# Fitting a nanobody to a helix of mixed chemistry

How can a binder grip a surface where charged and oily side chains sit side by side? Covering a leucine sheds water favorably, but covering a neighboring glutamate is costly unless the binder supplies a polar partner. A largely helical patch on a YraN family protein from Paenibacillus poses this problem, here to a nanobody of 115 residues.

Target sequence: MTKSRKAAGTEGERLAQEHLALYGYEILDVNWRCKAGELDIVAKKDGTLIFVEVRARTASSMHAFGAPQESVDYRKRMKLRRLAEIYLLQTGRSGVPVRFDVIAVTLASIGGASDIRHIQNAL

Starting nanobody: EVQLVESGGGLVQAGESLRLSCAASGSISGARLLGWYRQPPGKQREGVAAILSNDLLEYAESVKGRFAISKANAKNTVYLQMNSLRPEDTAVYYCKVWLGKDNYWGQGTQVTVSS

Predicted structure:
Amino acid sequence: MTKSRKAAGTEGERLAQEHLALYGYEILDVNWRCKAGELDIVAKKDGTLIFVEVRARTASSMHAFGAPQESVDYRKRMKLRRLAEIYLLQTGRSGVPVRFDVIAVTLASIGGASDIRHIQNAL
Amino acid sequence: EVQLVESGGGLVQAGESLRLSCAASGSISGARLLGWYRQPPGKQREGVAAILSNDLLEYAESVKGRFAISKANAKNTVYLQMNSLRPEDTAVYYCKVWLGKDNYWGQGTQVTVSS
Repeated sequence: MTKSRKAAGTEGERLAQEHLALYGYEILDVNWRCKAGELDIVAKKDGTLIFVEVRARTASSMHAFGAPQESVDYRKRMKLRRLAEIYLLQTGRSGVPVRFDVIAVTLASIGGASDIRHIQNAL
Repeated sequence: EVQLVESGGGLVQAGESLRLSCAASGSISGARLLGWYRQPPGKQREGVAAILSNDLLEYAESVKGRFAISKANAKNTVYLQMNSLRPEDTAVYYCKVWLGKDNYWGQGTQVTVSS
């Protein structure tokens, strides 16, 4: 992973957390890990637990590769659902309603505008 | 540890403007979020506008194009310029500062927009 992609991913996750805070989400965990994998953000709103996948790109990466992917393929969806089940068991939250969201972040270069798109129920 | 004091609220007629100020007792430099929220009568508090940590501005859809958030770091102050006010903008307006660990809220300032 290049420094540029890692820095964009880190800033993207940071901005995603700030976006969630603005809209009244309570952030419970970030970069939560277990043997089966990692969850980017776990948040709560209105009694629902929301698992948020963050996708980030720089403006230059967008020019070369297009906008950040807002959809999640079937295998990734199944993996995320399994991770969520482990999270629910380990935190004692079994039976809590769950939702899976994507936050797509485009990071502007100097002089440009960044963009955040929050896609609810993206799985 | 950070105290926030809002000012600039009041009673105005629809179509008029107000400018809210939020003075912080400490530095707002490096905040993860500087925001304005409002609580309409009988409703939950909702986000209105924010400055995120990379100076990205976010606005609720209902206020885009009418409201503008800004800051003056040297004065530790966050502003909300509210133009073309509507009766549905009536609410108590709150300032929020999130430094990463702790959230700090002001006590609120009433904005009432009559038709």

Every structure and every effect on binding described here comes from computation, not measurement. Positions are counted sequentially along each chain, not by an antibody numbering scheme.

The target's helical face presents charged E11, R14 and E18, polar Q17, H19 and Y23, and nonpolar L15, A21 and L22. Its L107, S114 and I116 lie nearby. The starting nanobody meets this site with all three binding loops (CDR1, CDR2 and CDR3) and with framework residue Y37. Each trial makes one mutation in the parent sequence, the best nanobody so far.

## 1. What does L to Q at position 52 do?

This CDR2 mutation is expected to hurt binding badly. The binder's L52 rests against target L15 and E18, whereas with Q the complex cannot be modelled reliably. Glutamine has similar bulk but a polar tip, probably a poor neighbor for the target's leucine.

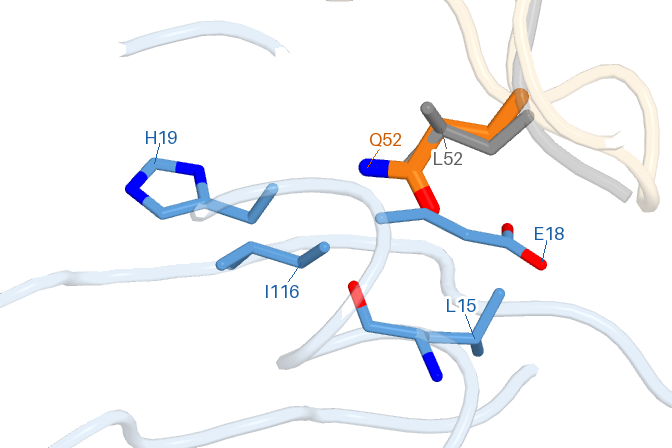
L to Q at position 52 near target L15, E18, H19 and I116, with the old side chain gray, the new one orange and target residues blue. Each close-up shows one of several predicted models, with close polar atoms joined by dashes; the text goes by what most predictions agree on, which may be fewer bonds.

## 2. How does L to Y at position 52 fare?

It is expected to hurt. Leucine's fit against target L15 and E18 gives way to an uncertain binding arrangement. A broad, rigid ring may not suit a space shaped around a branched side chain.

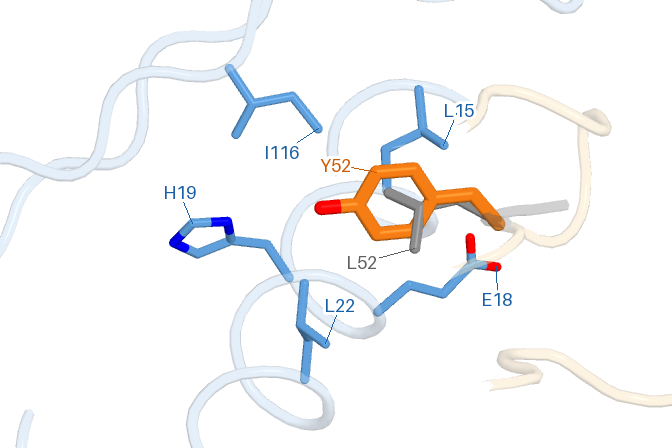
L to Y at position 52, with target L15, E18, H19, L22 and I116.

## 3. What follows from N to M at position 54?

This CDR2 change is expected to help, and it joins the parent sequence. The binder's N54 hydrogen-bonds to target E11 and touches L15, while M54 lies against E11 and L107. Elsewhere, binder E58 gains a hydrogen bond to target Y23, and binder L52 loses touch with L15. A hydrogen bond can evidently be given up, perhaps because water serves E11 just as well.

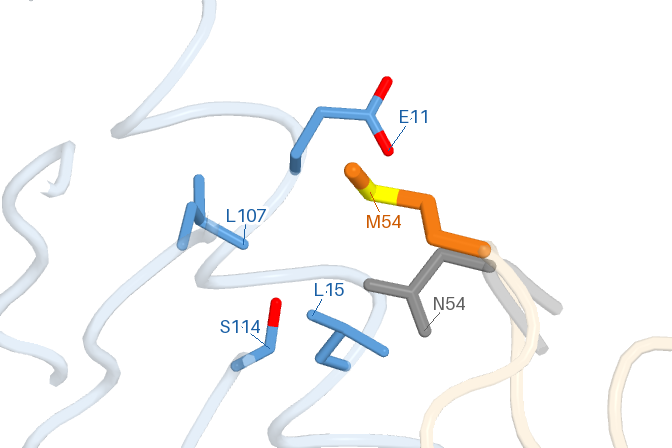
N to M at position 54, with target E11, L15, L107 and S114.

## 4. What about A to Y at position 50?

Expect it to hurt severely. The binder's A50, in CDR2, sets its lone methyl group against target L22, and the tyrosine variant finds no dependable placement. The surfaces probably meet too closely here to admit a ring.

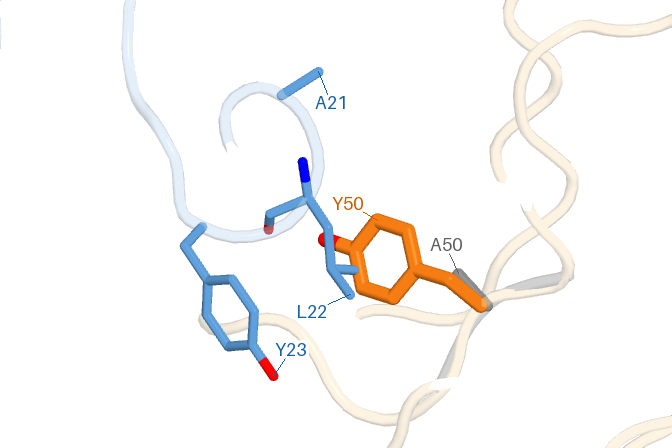
A to Y at position 50, overlaid on the parent's pose, with target A21, L22 and Y23.

## 5. How does L to Y at position 52 fare alongside M54?

Here it is expected to hurt a great deal. In this parent, L52 touches only target E18, yet tyrosine again leaves the pose in doubt. A residue with little visible contact may still matter, perhaps by shaping its loop.

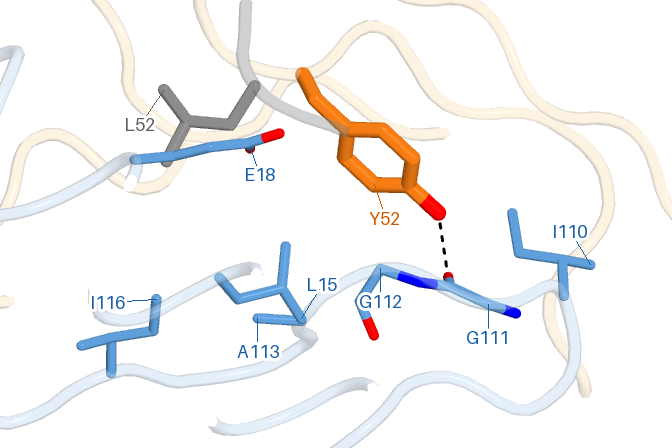
L to Y at position 52, with target L15, E18, I116 and the stretch from I110 to A113.

## 6. What happens with E to S at position 58?

The mutation is expected to hurt considerably. The binder's E58, in CDR2, hydrogen-bonds to target H19 and Y23 and leans on L22. Serine keeps only the Y23 bond, and binder M54 also loses contact with target E11. Short and uncharged, serine seems unable to replace a carboxylate that engages both histidine and tyrosine.

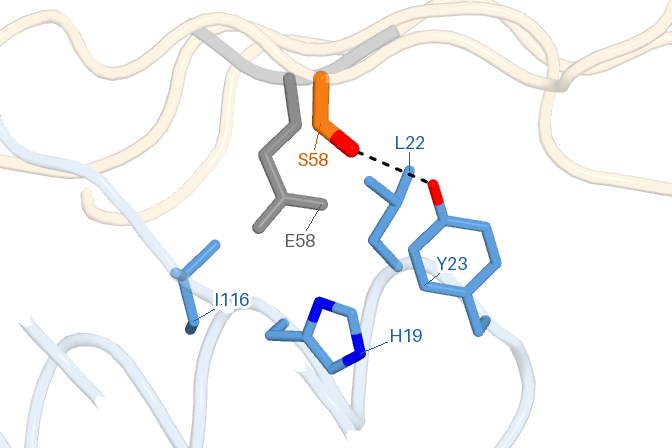
E to S at position 58, with target H19, L22, Y23 and I116.

## 7. What does A to N at position 50 bring?

It is expected to hurt greatly. Alanine's contact with target L22 gives way to a complex with no settled geometry. Asparagine is far smaller than tyrosine, but it still adds bulk, and it puts an amide beside an oily surface.

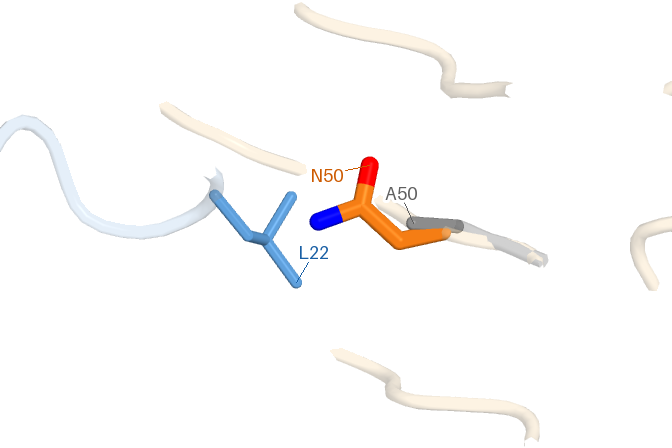
A to N at position 50, overlaid on the parent's pose, with target L22.

## 8. How about L to I at position 52?

This swap is expected to hurt sharply. Leucine sits against target E18, but its isomer yields no trustworthy pose. Isoleucine is just as oily and branches nearer the backbone, so the Q, Y and I variants together suggest that this position needs leucine's particular shape.

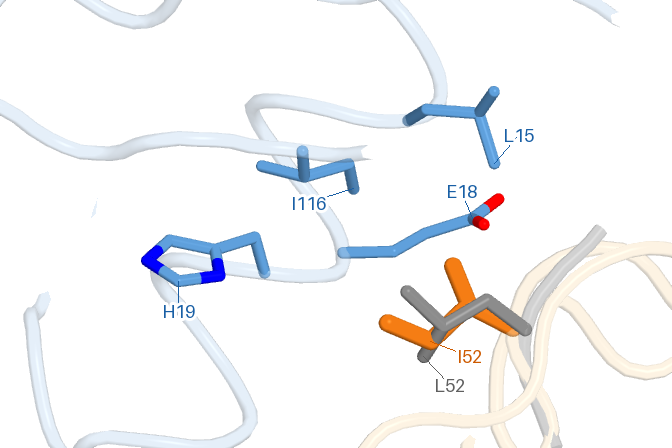
L to I at position 52, overlaid on the parent's pose, with target L15, E18, H19 and I116.

## 9. What comes of S to G at position 53?

Glycine is expected to hurt heavily. The binder's S53, in CDR2, hydrogen-bonds to target R14 and E18, and its backbone also bonds to E18. With G53, the placement becomes uncertain. Losing the hydroxyl probably deprives those charges of a partner, and glycine may also loosen the loop.

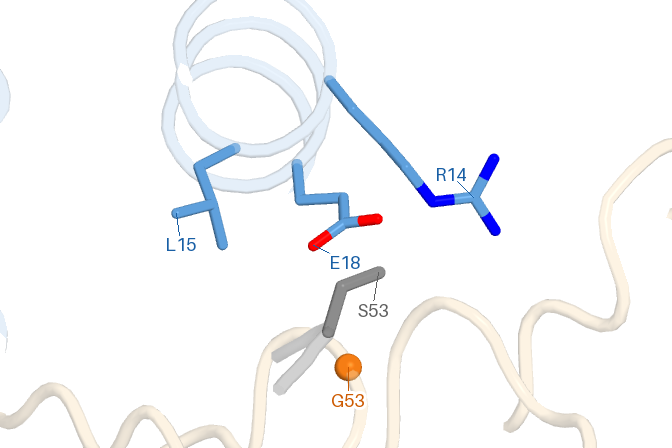
S to G at position 53, overlaid on the parent's pose, with target R14, L15 and E18.

## 10. What does L to V at position 56 do?

Valine is expected to help and is carried forward. The binder's L56, in CDR2, touches target L15, S114 and I116, while V56 keeps L15 and S114. Binder L52 and M54 now both reach L15 as well. The shorter side chain may let the loop close around this target leucine.

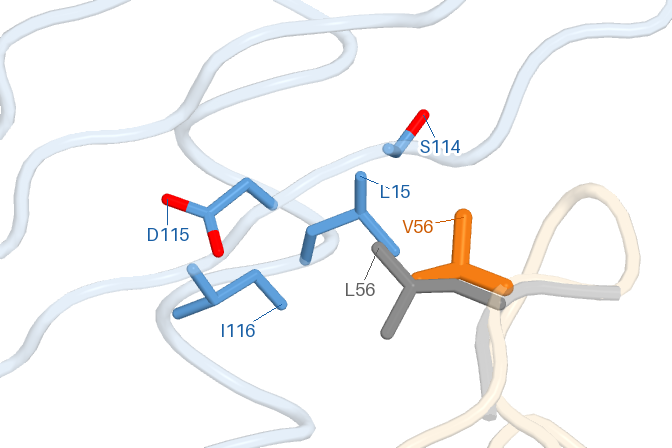
L to V at position 56, with target L15, S114, D115 and I116.

## 11. How does A to R at position 50 turn out?

It is expected to hurt markedly. Where alanine nestles against target L22, arginine gives no credible complex. Its length probably crowds the site, and its charge would be costly to bury beside leucine.

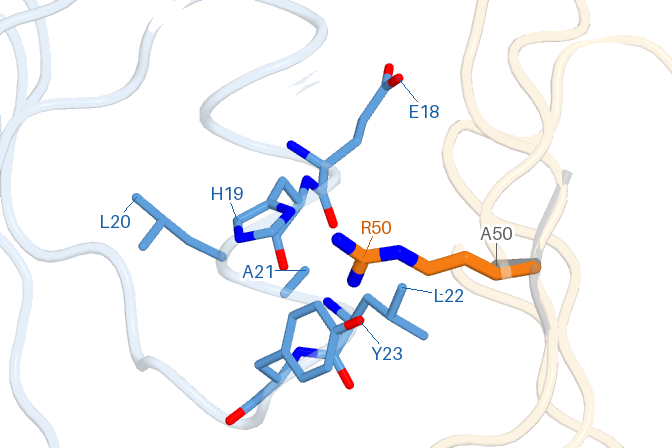
A to R at position 50, overlaid on the parent's pose, with target residues E18 through Y23.

## 12. What about R to K at position 32?

This CDR1 mutation is expected to hurt profoundly. The binder's R32 forms a salt bridge with target E18 and hydrogen-bonds to Q17 and the backbone of R14. It also lies along R14 and E18, despite R14's like charge. Lysine keeps the positive charge, yet its pose is unresolved. Arginine's flat guanidinium group can donate hydrogen bonds across a wider span, which likely matters here.

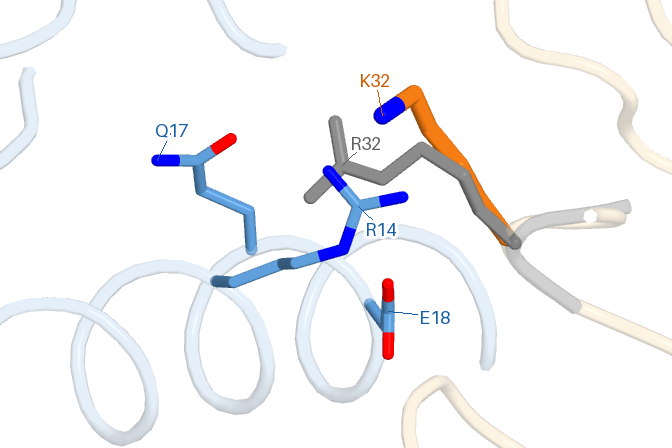
R to K at position 32, overlaid on the parent's pose, with target R14, Q17 and E18.

## 13. What follows from E to D at position 58?

Aspartate is expected to help, so it enters the parent sequence. In the preceding design, E58 hydrogen-bonds to target H19 and touches H19 and L22. D58 bonds to both H19 and Y23, and rests against L22 and Y23.

The backbones of binder Y59 and A60 gain hydrogen bonds to Y23, and V56 reaches target I116, although binder Y37 loses a bond to the L22 backbone. Unlike serine, aspartate retains the carboxylate, and its shorter reach may draw this stretch toward the helix.

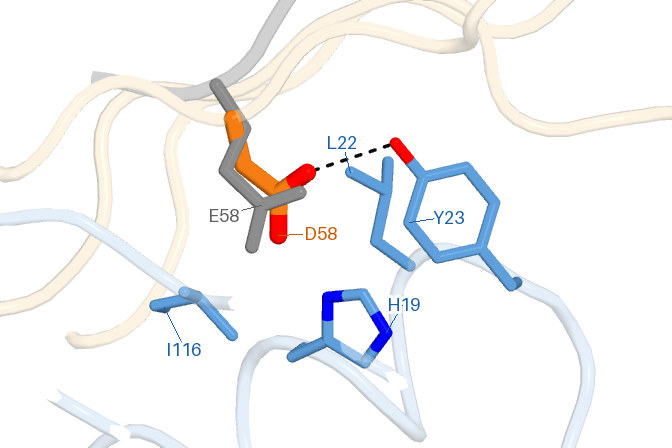
E to D at position 58, with target H19, L22, Y23 and I116.

## 14. What happens with A to L at position 50?

Leucine is expected to hurt substantially. Alanine's contact with target L22 is again replaced by a doubtful arrangement. Aromatic, polar, charged and aliphatic replacements have all fared poorly, and all are larger than alanine, which points to lack of room.

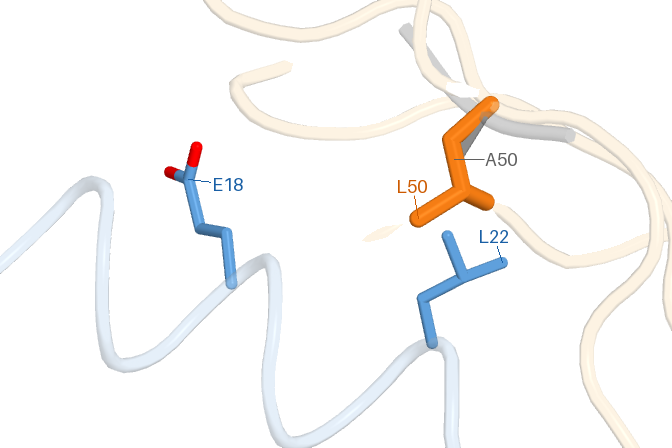
A to L at position 50, with target E18 and L22.

## 15. How does Y to V at position 59 fare?

It is expected to make little difference, and the parent keeps its tyrosine. The binder's Y59, in CDR2, bonds to target Y23 through its backbone. V59 only grazes Y23, while binder A60 gains contact with it. Since the original bond does not use the ring, this side chain probably contributes little.

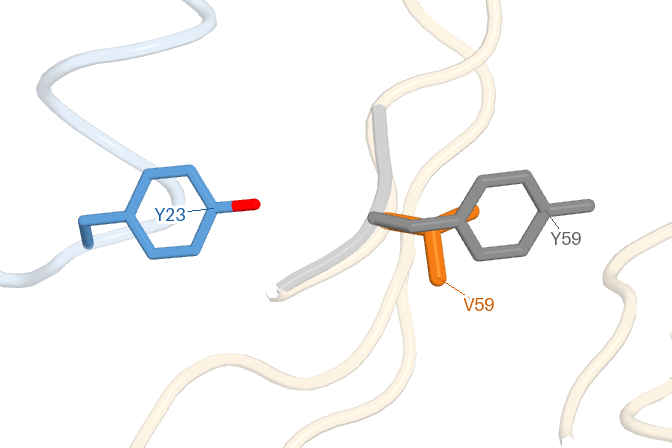
Y to V at position 59, with target Y23.

## 16. What does M to G at position 54 do?

Binding is expected to stay about the same, and M54 remains. Methionine touches target E11 and L15, whereas glycine makes no lasting contact, and binder V56 loses target I116. The contacts do not explain this tolerance. The earlier gain at position 54 may owe more to removing asparagine than to adding methionine, though the parent has changed since then.

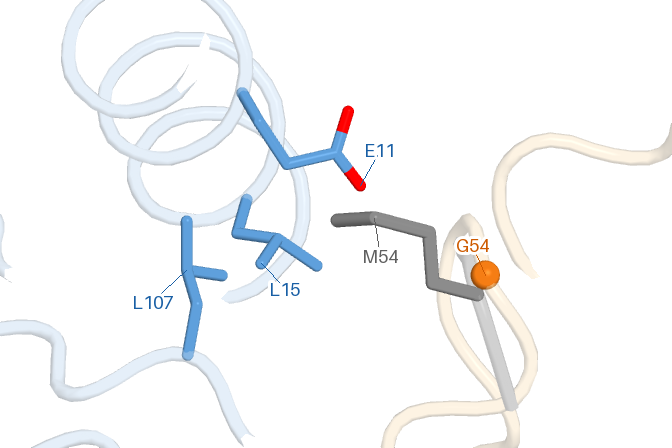
M to G at position 54, with target E11, L15 and L107.

## What this target asks of a binder

The best design combines N to M at position 54, L to V at position 56 and E to D at position 58. It is predicted to bind far better than the starting nanobody, with a confidently modelled interface.

Final nanobody: EVQLVESGGGLVQAGESLRLSCAASGSISGARLLGWYRQPPGKQREGVAAILSMDVLDYAESVKGRFAISKANAKNTVYLQMNSLRPEDTAVYYCKVWLGKDNYWGQGTQVTVSS

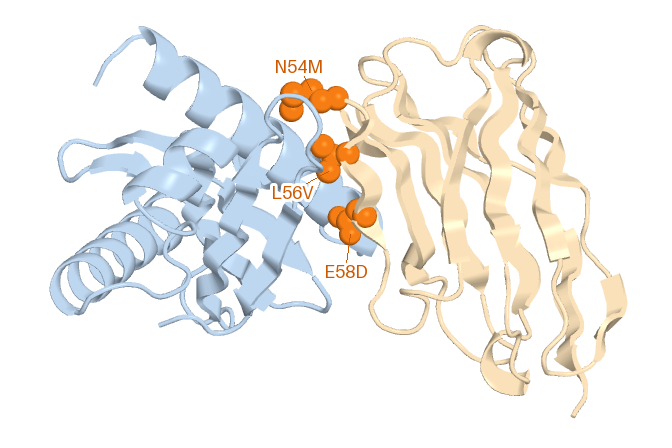
The final complex, with the target pale blue, the binder pale orange and the side chains that differ from the start as orange spheres.

The predictions favor precise polar partners for the target's polar groups: arginine at binder position 32 and serine at 53 around R14 and E18, and a carboxylate at 58, preferably aspartate, for H19 and Y23. For the target's leucines, they favor closely fitted nonpolar residues: alanine at 50 against L22, and leucine at 52 and valine at 56 against L15. Binder L33, Y37 and W98 also touch the helix, but their roles are untested.

Positions 54 and 59 appear more forgiving, although methionine is favored over asparagine at 54. The predictions argue against enlarging position 50, removing the hydroxyl at 53 or the carboxylate at 58, and assuming that lysine can stand in for R32 or isoleucine for L52.